# A Minibinder Against the Helical Face of HpaR

The surface covered by this 66-residue minibinder belongs to HpaR, the homoprotocatechuate degradation operon regulator from Burkholderiales. It is mostly helical, mixing small nonpolar side chains with threonines and glutamates, and is bordered by a tryptophan and charged loops. The binder meets it with two helices and an N-terminal loop.

Target sequence: MIQHDITPALETSRSFARSLPMALLKAREAVMVRFRPSLRAHGLTEQQWRVLRIMWVADKRLRPMELSQLTFISMPSLSRLLKTLEGRLLIKRGRHVADLRGSEFALTPAGQEMVAQIVPHFETIYTEIEEQLGSAESEQLFRILEHVVQSLGLPGEDELGQD

Starting binder sequence: DDEFTPEEELEIRLASFGKMTREFAKRIAEAAKKNPERARRYYSRFIKLAELFLRQAERLLEEILQ

A model of the two together, with the target as the first chain:
Amino acid sequence: MIQHDITPALETSRSFARSLPMALLKAREAVMVRFRPSLRAHGLTEQQWRVLRIMWVADKRLRPMELSQLTFISMPSLSRLLKTLEGRLLIKRGRHVADLRGSEFALTPAGQEMVAQIVPHFETIYTEIEEQLGSAESEQLFRILEHVVQSLGLPGEDELGQD
Amino acid sequence: DDEFTPEEELEIRLASFGKMTREFAKRIAEAAKKNPERARRYYSRFIKLAELFLRQAERLLEEILQ
């Protein structure tokens, strides 16, 4: 039986089927699955948490466009998320004194408290992920991902709603 | 209308940081009993967050004193 000639072709086929977008998606899902139970326990979706955490890190009032760019959530989806978070009293709407044409958002005291309760737990999960990957491998992964962003650039506002 | 003053905001942030610090301390202490390397990693992550918080608090304090 002379079947070993087929094996190189199959390996070439597997290499050709490799997809960077799919590889990144799979890696993201493997990470995010570890956070979802805690997010459910606090009544938060992944996107809601992303907004709250970014607002906490930014430490200032943010316009919806700024939030969209920082969170990578499209403006239509973000608008719905902000209404939900505002209704939960986790963020508040205000007006910029120098610019009355648009809304700005900031965390309320309740939003600040929720982030403070969640962050230590999530940092524990991050630490466990690093243990599973290995510290050196985790550091290399961050460097490679940063290089990808620097080389390819971040999306503009028009590109966030595309799949 | 229902905006907090910068003084009230600083008080709230300091109280929240105190709660966050206590939660990290529990996790560090628990890890230290069984896994010293995990405890060091928790501490390192806490220090980075504390540095961020202190910069945020300083910015707010400067606004108050302005």

All structures and binding outcomes here are computed, and none has been tested by experiment. Each mutant carries one substitution and is compared with the baseline, meaning the best design up to that point.

## The middle of the first helix

With K19T, the predicted complex seems more tightly bound. The binder's Lys19 lies against target Glu113 and forms a salt bridge with it. Thr19 keeps that partner through a hydrogen bond and also rests on target Ala116 and Gln117. A short, branched side chain probably fits closer to the target helix while still offering the glutamate a polar group. This mutant becomes the baseline.

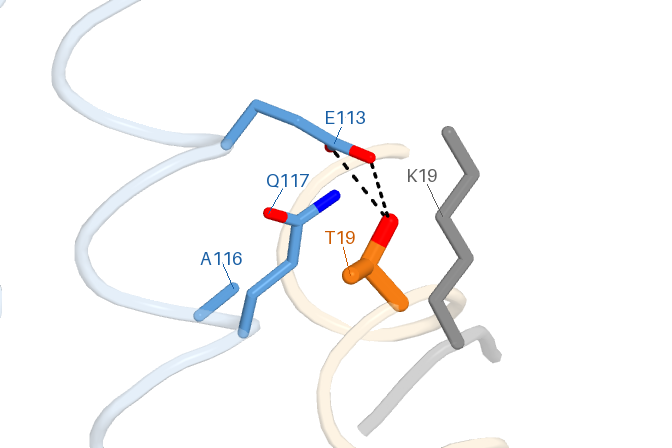
K19T is shown with the old side chain in gray, the new one in orange, and target Glu113, Ala116 and Gln117 in blue. Throughout, dashed lines are the polar contacts of just the one model drawn; the discussion ignores those that don't recur across predictions.

Relative to the baseline, F24Y makes the modelled interaction weaker. Either ring lies against target Pro120 and Glu123, so the added hydroxyl finds no partner and may be costly to bury. Nearby contacts shift both ways: binder Arg27 gains a hydrogen bond to the backbone of target Pro120, while binder Arg38 loses its salt bridge to target Glu128. Phenylalanine stays.

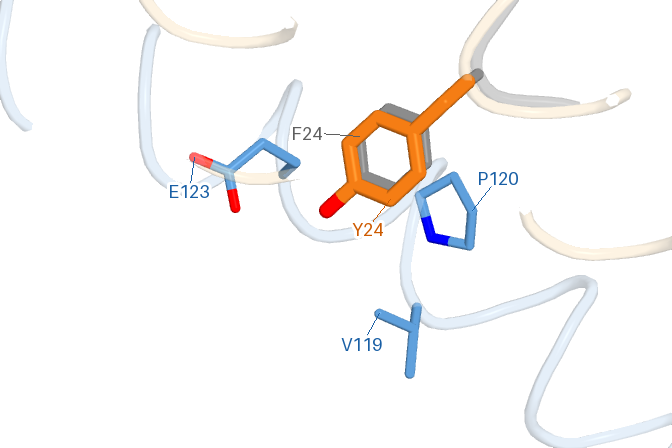
F24Y is shown beside target Val119, Pro120 and Glu123.

## The second helix and the N-terminal loop

The predicted affinity conferred by F53Y, in the second helix, roughly equals that of the baseline. Tyrosine preserves the ring's contact with target Trp56 and adds a hydrogen bond to it. Binder Gln56, however, loses its bond to the backbone of target Val57, which may cancel the gain. The substitution is not kept.

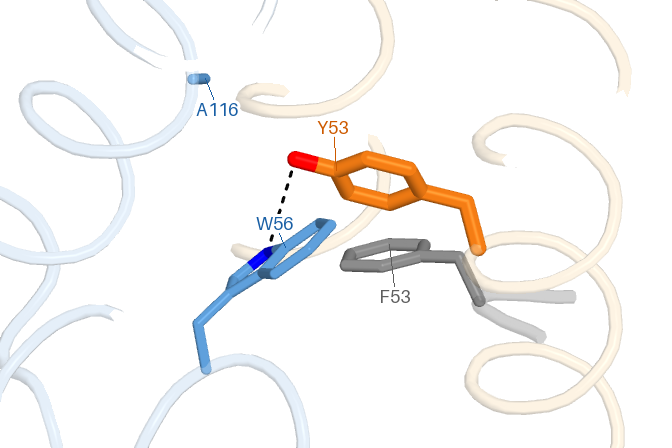
F53Y is shown with target Trp56 and Ala116.

With Q56K, a turn further along, the modelled complex seems about as tightly bound as before. Lysine lies against target Asp59 as glutamine does, and its hydrogen bond goes to the backbone of target Trp56 instead of Val57. This looks like an even trade between flexible donors, and glutamine remains.

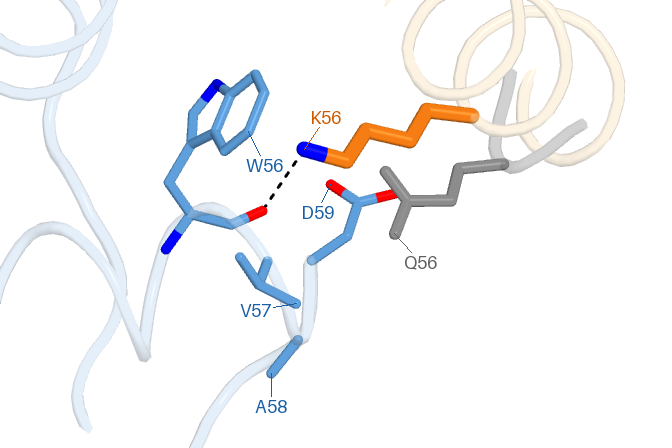
Q56K is shown near target Trp56, Val57, Ala58 and Asp59.

E3D, in the N-terminal loop, makes the predicted interaction neither clearly stronger nor weaker. In the baseline, binder Glu3 only grazes target Arg61, Lys92 and Arg95, whereas aspartate forms a salt bridge with that arginine. Ion pairs on loops compete with water, which may explain the lack of benefit. The baseline stands.

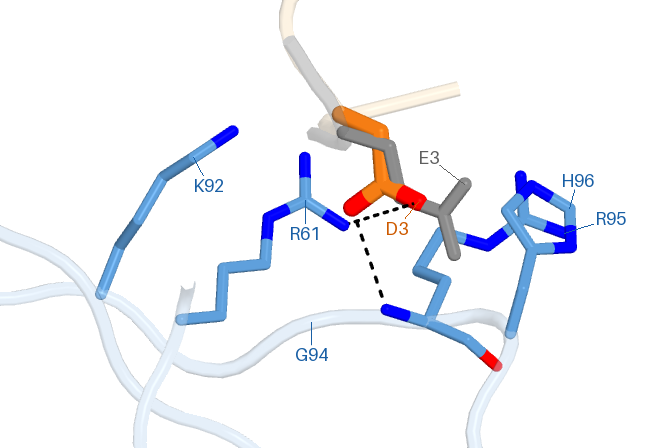
E3D is shown among target Arg61, Lys92 and Arg95.

The affinity expected with Y42N, in the second helix, is about that of the baseline. Asparagine touches target Thr124 and Thr127, as tyrosine does, and adds a hydrogen bond to the latter. The polar contact may compensate for the loss of the large ring, but the substitution is not carried forward.

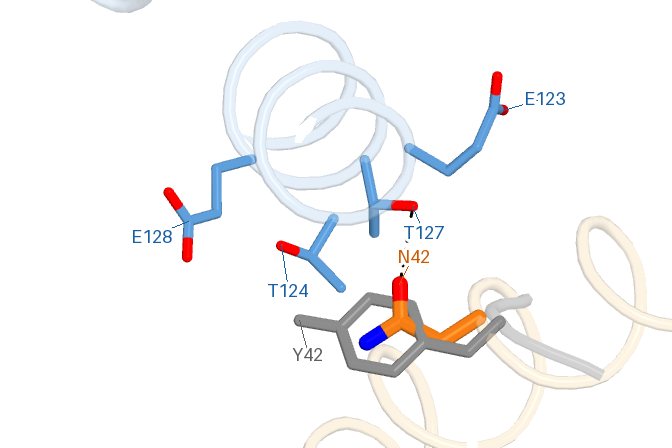
Y42N is shown facing target Thr124 and Thr127.

With D2E, back in the loop, the computed complex seems about as tight as the baseline. Both acids hydrogen-bond to target Lys92 through the binder's backbone, so a longer side chain has little obvious effect. Aspartate is retained.

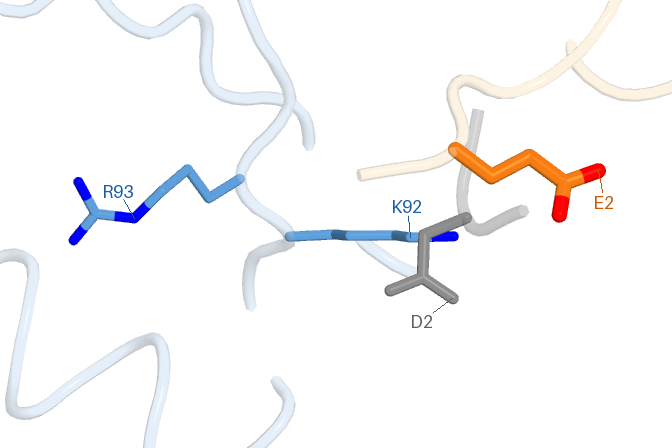
D2E is shown next to target Lys92 and Arg93.

Relative to the baseline, D2L leaves the predicted interaction essentially unchanged. The backbone bond to target Lys92 gives way to leucine resting against target Arg61, which also gains a salt bridge from binder Glu9. The loop seems to have found an equivalent arrangement, and the baseline holds.

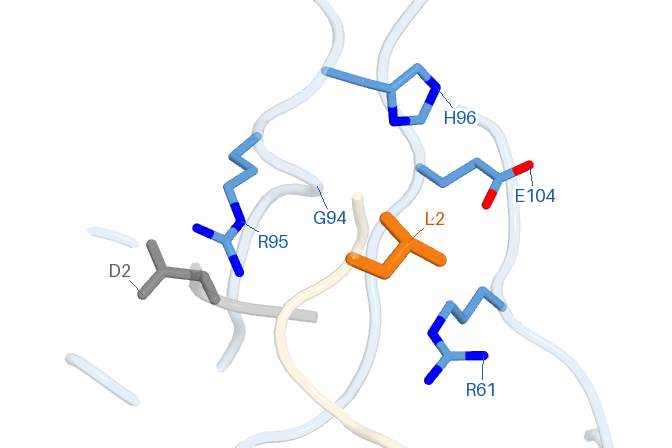
D2L is shown near target Arg61, Gly94 and Arg95, with the old binder laid onto the new pose.

## The first helix and the loop before it

The predicted affinity conferred by F24V trails that of the baseline. Valine still touches target Pro120 but, unlike phenylalanine, falls short of target Glu123. Along the same helix, binder Thr19 loses target Gln117 and binder Met20 loses target Trp56. New contacts from the second helix apparently do not make up for the missing ring, and the mutant is set aside.

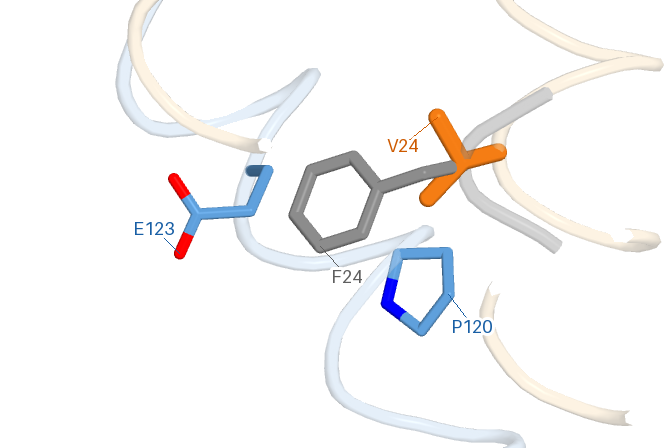
F24V is shown with target Pro120 and Glu123.

With D2N, the modelled complex seems no more or less tightly bound. Asparagine loses the backbone bond to target Lys92 and merely brushes that residue and target Arg93. Aspartate stays, although the similar results for acidic, nonpolar and neutral polar side chains suggest that this loop position contributes little.

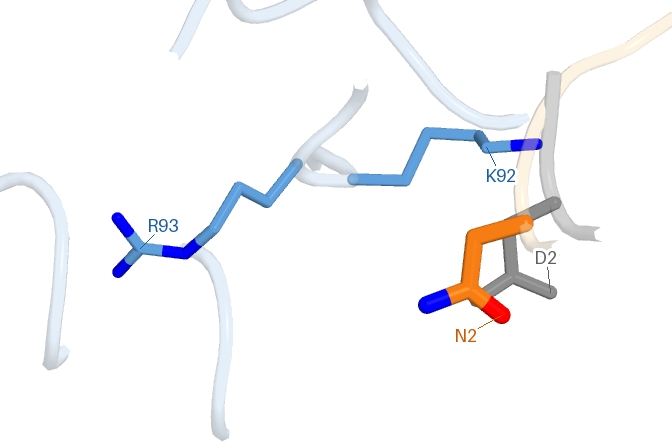
D2N is shown beside target Lys92 and Arg93.

Relative to the baseline, R13H, early in the first helix, makes the predicted interaction far weaker. Binder Arg13 only skims target Trp56 and Asp59 in the baseline, though it forms a salt bridge with that aspartate in the starting design. The mutant cannot be placed reliably on the target, so contacts do not explain the drop. Arginine's reach and charge may matter, and it is retained.

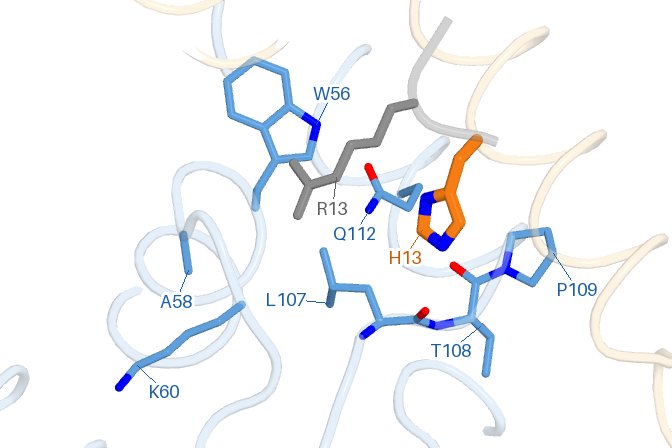
R13H is shown near target Trp56, Pro109 and Gln112, with the mutant laid onto the earlier design's pose.

The affinity expected with E23T exceeds that of the baseline. At this first-helix position glutamate touches target Pro120, while threonine lies against both Pro120 and the target's His121. Binder Arg13, Met20 and Leu49 also gain contact with target Gln112, Ala116 and Val119 respectively, though some other packing is lost. A compact, neutral residue plausibly suits the proline ring, and an acidic target helix, better than another negative charge. This mutant, carrying K19T and E23T, becomes the baseline.

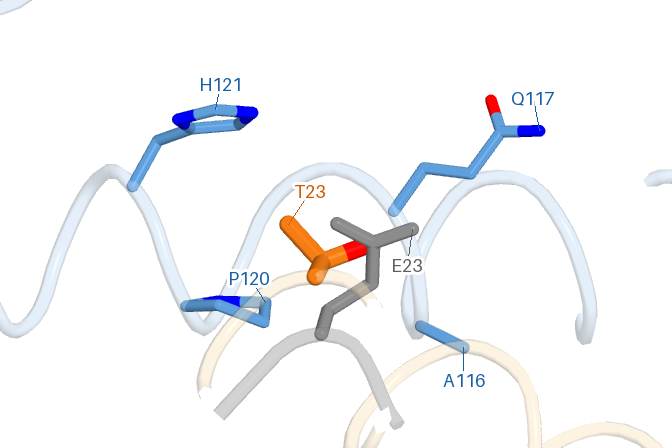
E23T is shown with target Ala116, Gln117, Pro120 and His121.

## Where both helices meet the target

With F24V, now made in the new baseline, the predicted complex seems far more loosely bound. Valine again keeps target Pro120 and loses Glu123, while binder Thr19 and Met20 part from target Gln117 and Ala116. The result in both backgrounds suggests that the ring helps seat the first helix. Phenylalanine is kept.

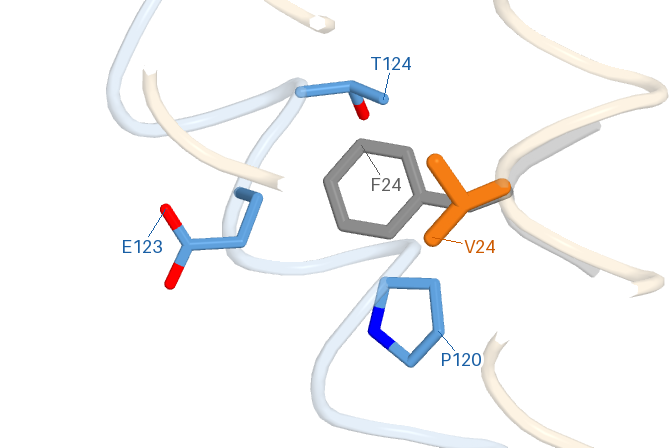
F24V is shown beside target Pro120, Glu123 and Thr124.

Relative to the baseline, R27F, late in the first helix, makes the modelled interaction weaker. Arginine rests on target Thr124, and phenylalanine extends this contact to target Pro120 and His121. Elsewhere, despite some gains, binder Thr19 loses target Gln117 and binder Arg38 loses its salt bridge to target Glu128. The rigid ring may disturb its neighbours, or a positive charge may suit this acidic region better. Arginine stays.

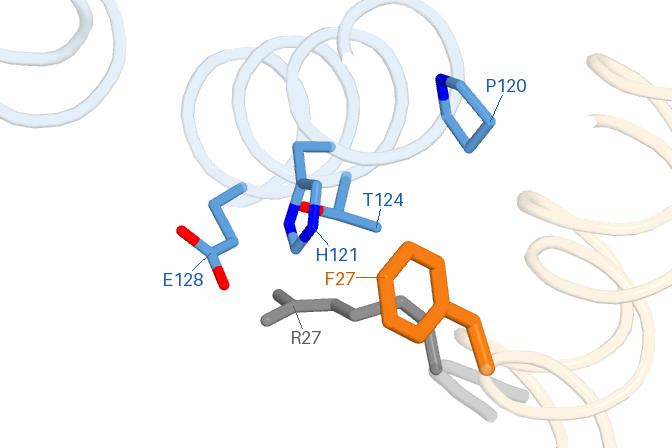
R27F is shown with target Pro120, His121, Thr124 and Glu128.

The predicted affinity conferred by T19I falls far below that of the baseline. Isoleucine touches the same target residues as threonine, Glu113, Ala116 and Gln117, but cannot hydrogen-bond to the glutamate. Both lysine and threonine offer that carboxylate a polar partner, so covering it with hydrocarbon is a likely cause. The packing gained elsewhere with E23T also disappears. Threonine is retained.

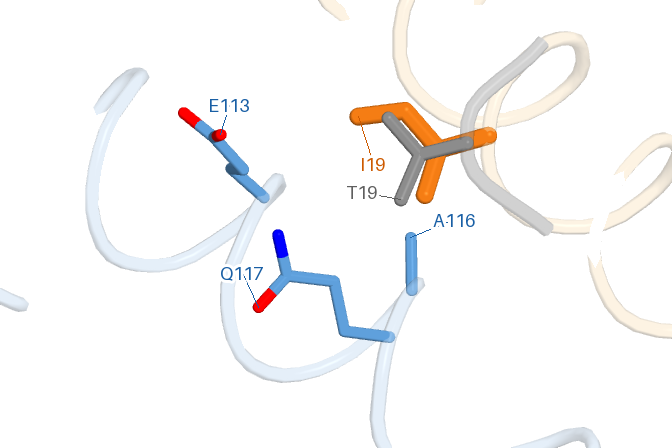
T19I is shown against target Glu113, Ala116 and Gln117.

With L49I, in the second helix, the computed complex seems more tightly bound. Leucine touches target Val119 in the baseline, whereas isoleucine spans target Val119 and Glu123. Binder Arg45 gains a hydrogen bond to the backbone of target Glu123, and binder Ser16 meets target Gln112. Since the two side chains are isomers, the gain probably comes from shape, with the branch moved closer to the backbone. The substitution is kept.

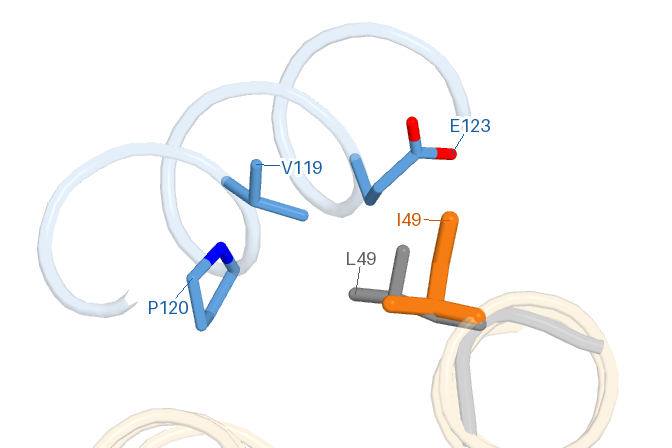
L49I is shown with target Val119, Pro120 and Glu123.

## The interface as a whole

The best design combines K19T, E23T and L49I. It is predicted to bind far better than the starting design, and its interface is modelled with confidence.

Final binder sequence: DDEFTPEEELEIRLASFGTMTRTFAKRIAEAAKKNPERARRYYSRFIKIAELFLRQAERLLEEILQ

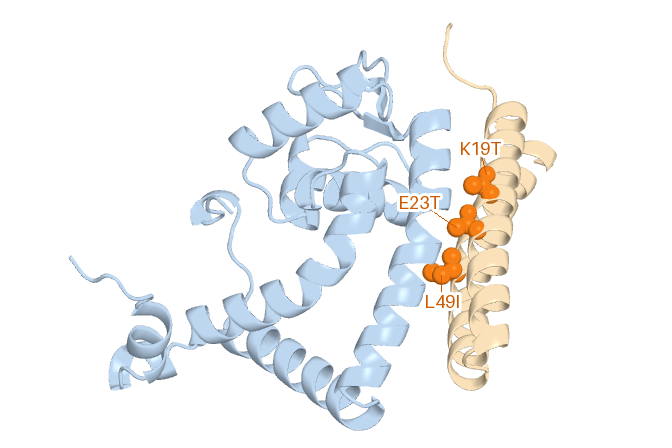
The final complex is shown with the target in pale blue, the binder in pale orange, and the side chains that differ from the start as orange spheres.

The predictions favor a binder that fits closely along the target's helical stretch from Glu113 to Glu123. They prefer a small hydrogen-bond donor at binder position 19, facing target Glu113, and a compact neutral residue at position 23, over target Pro120 and His121; threonine serves at both. Binder position 24 does best with phenylalanine across target Pro120 and Glu123, and position 49 with isoleucine against target Val119 and Glu123. Around this core, binder Arg13 and Arg59 pair with target Asp59, while binder Arg27, Arg38, Arg41 and Arg45 meet the target glutamates from Glu123 to Glu131.

The predictions disfavor isoleucine at binder position 19, tyrosine or valine at 24, histidine at 13 and phenylalanine at 27. The substitutions tried at binder positions 2, 3, 42, 53 and 56 make little difference, even when they add a hydrogen bond or salt bridge. On this surface, the predicted gains come from compact, branched side chains at the centre of the interface, with a polar group kept opposite target Glu113.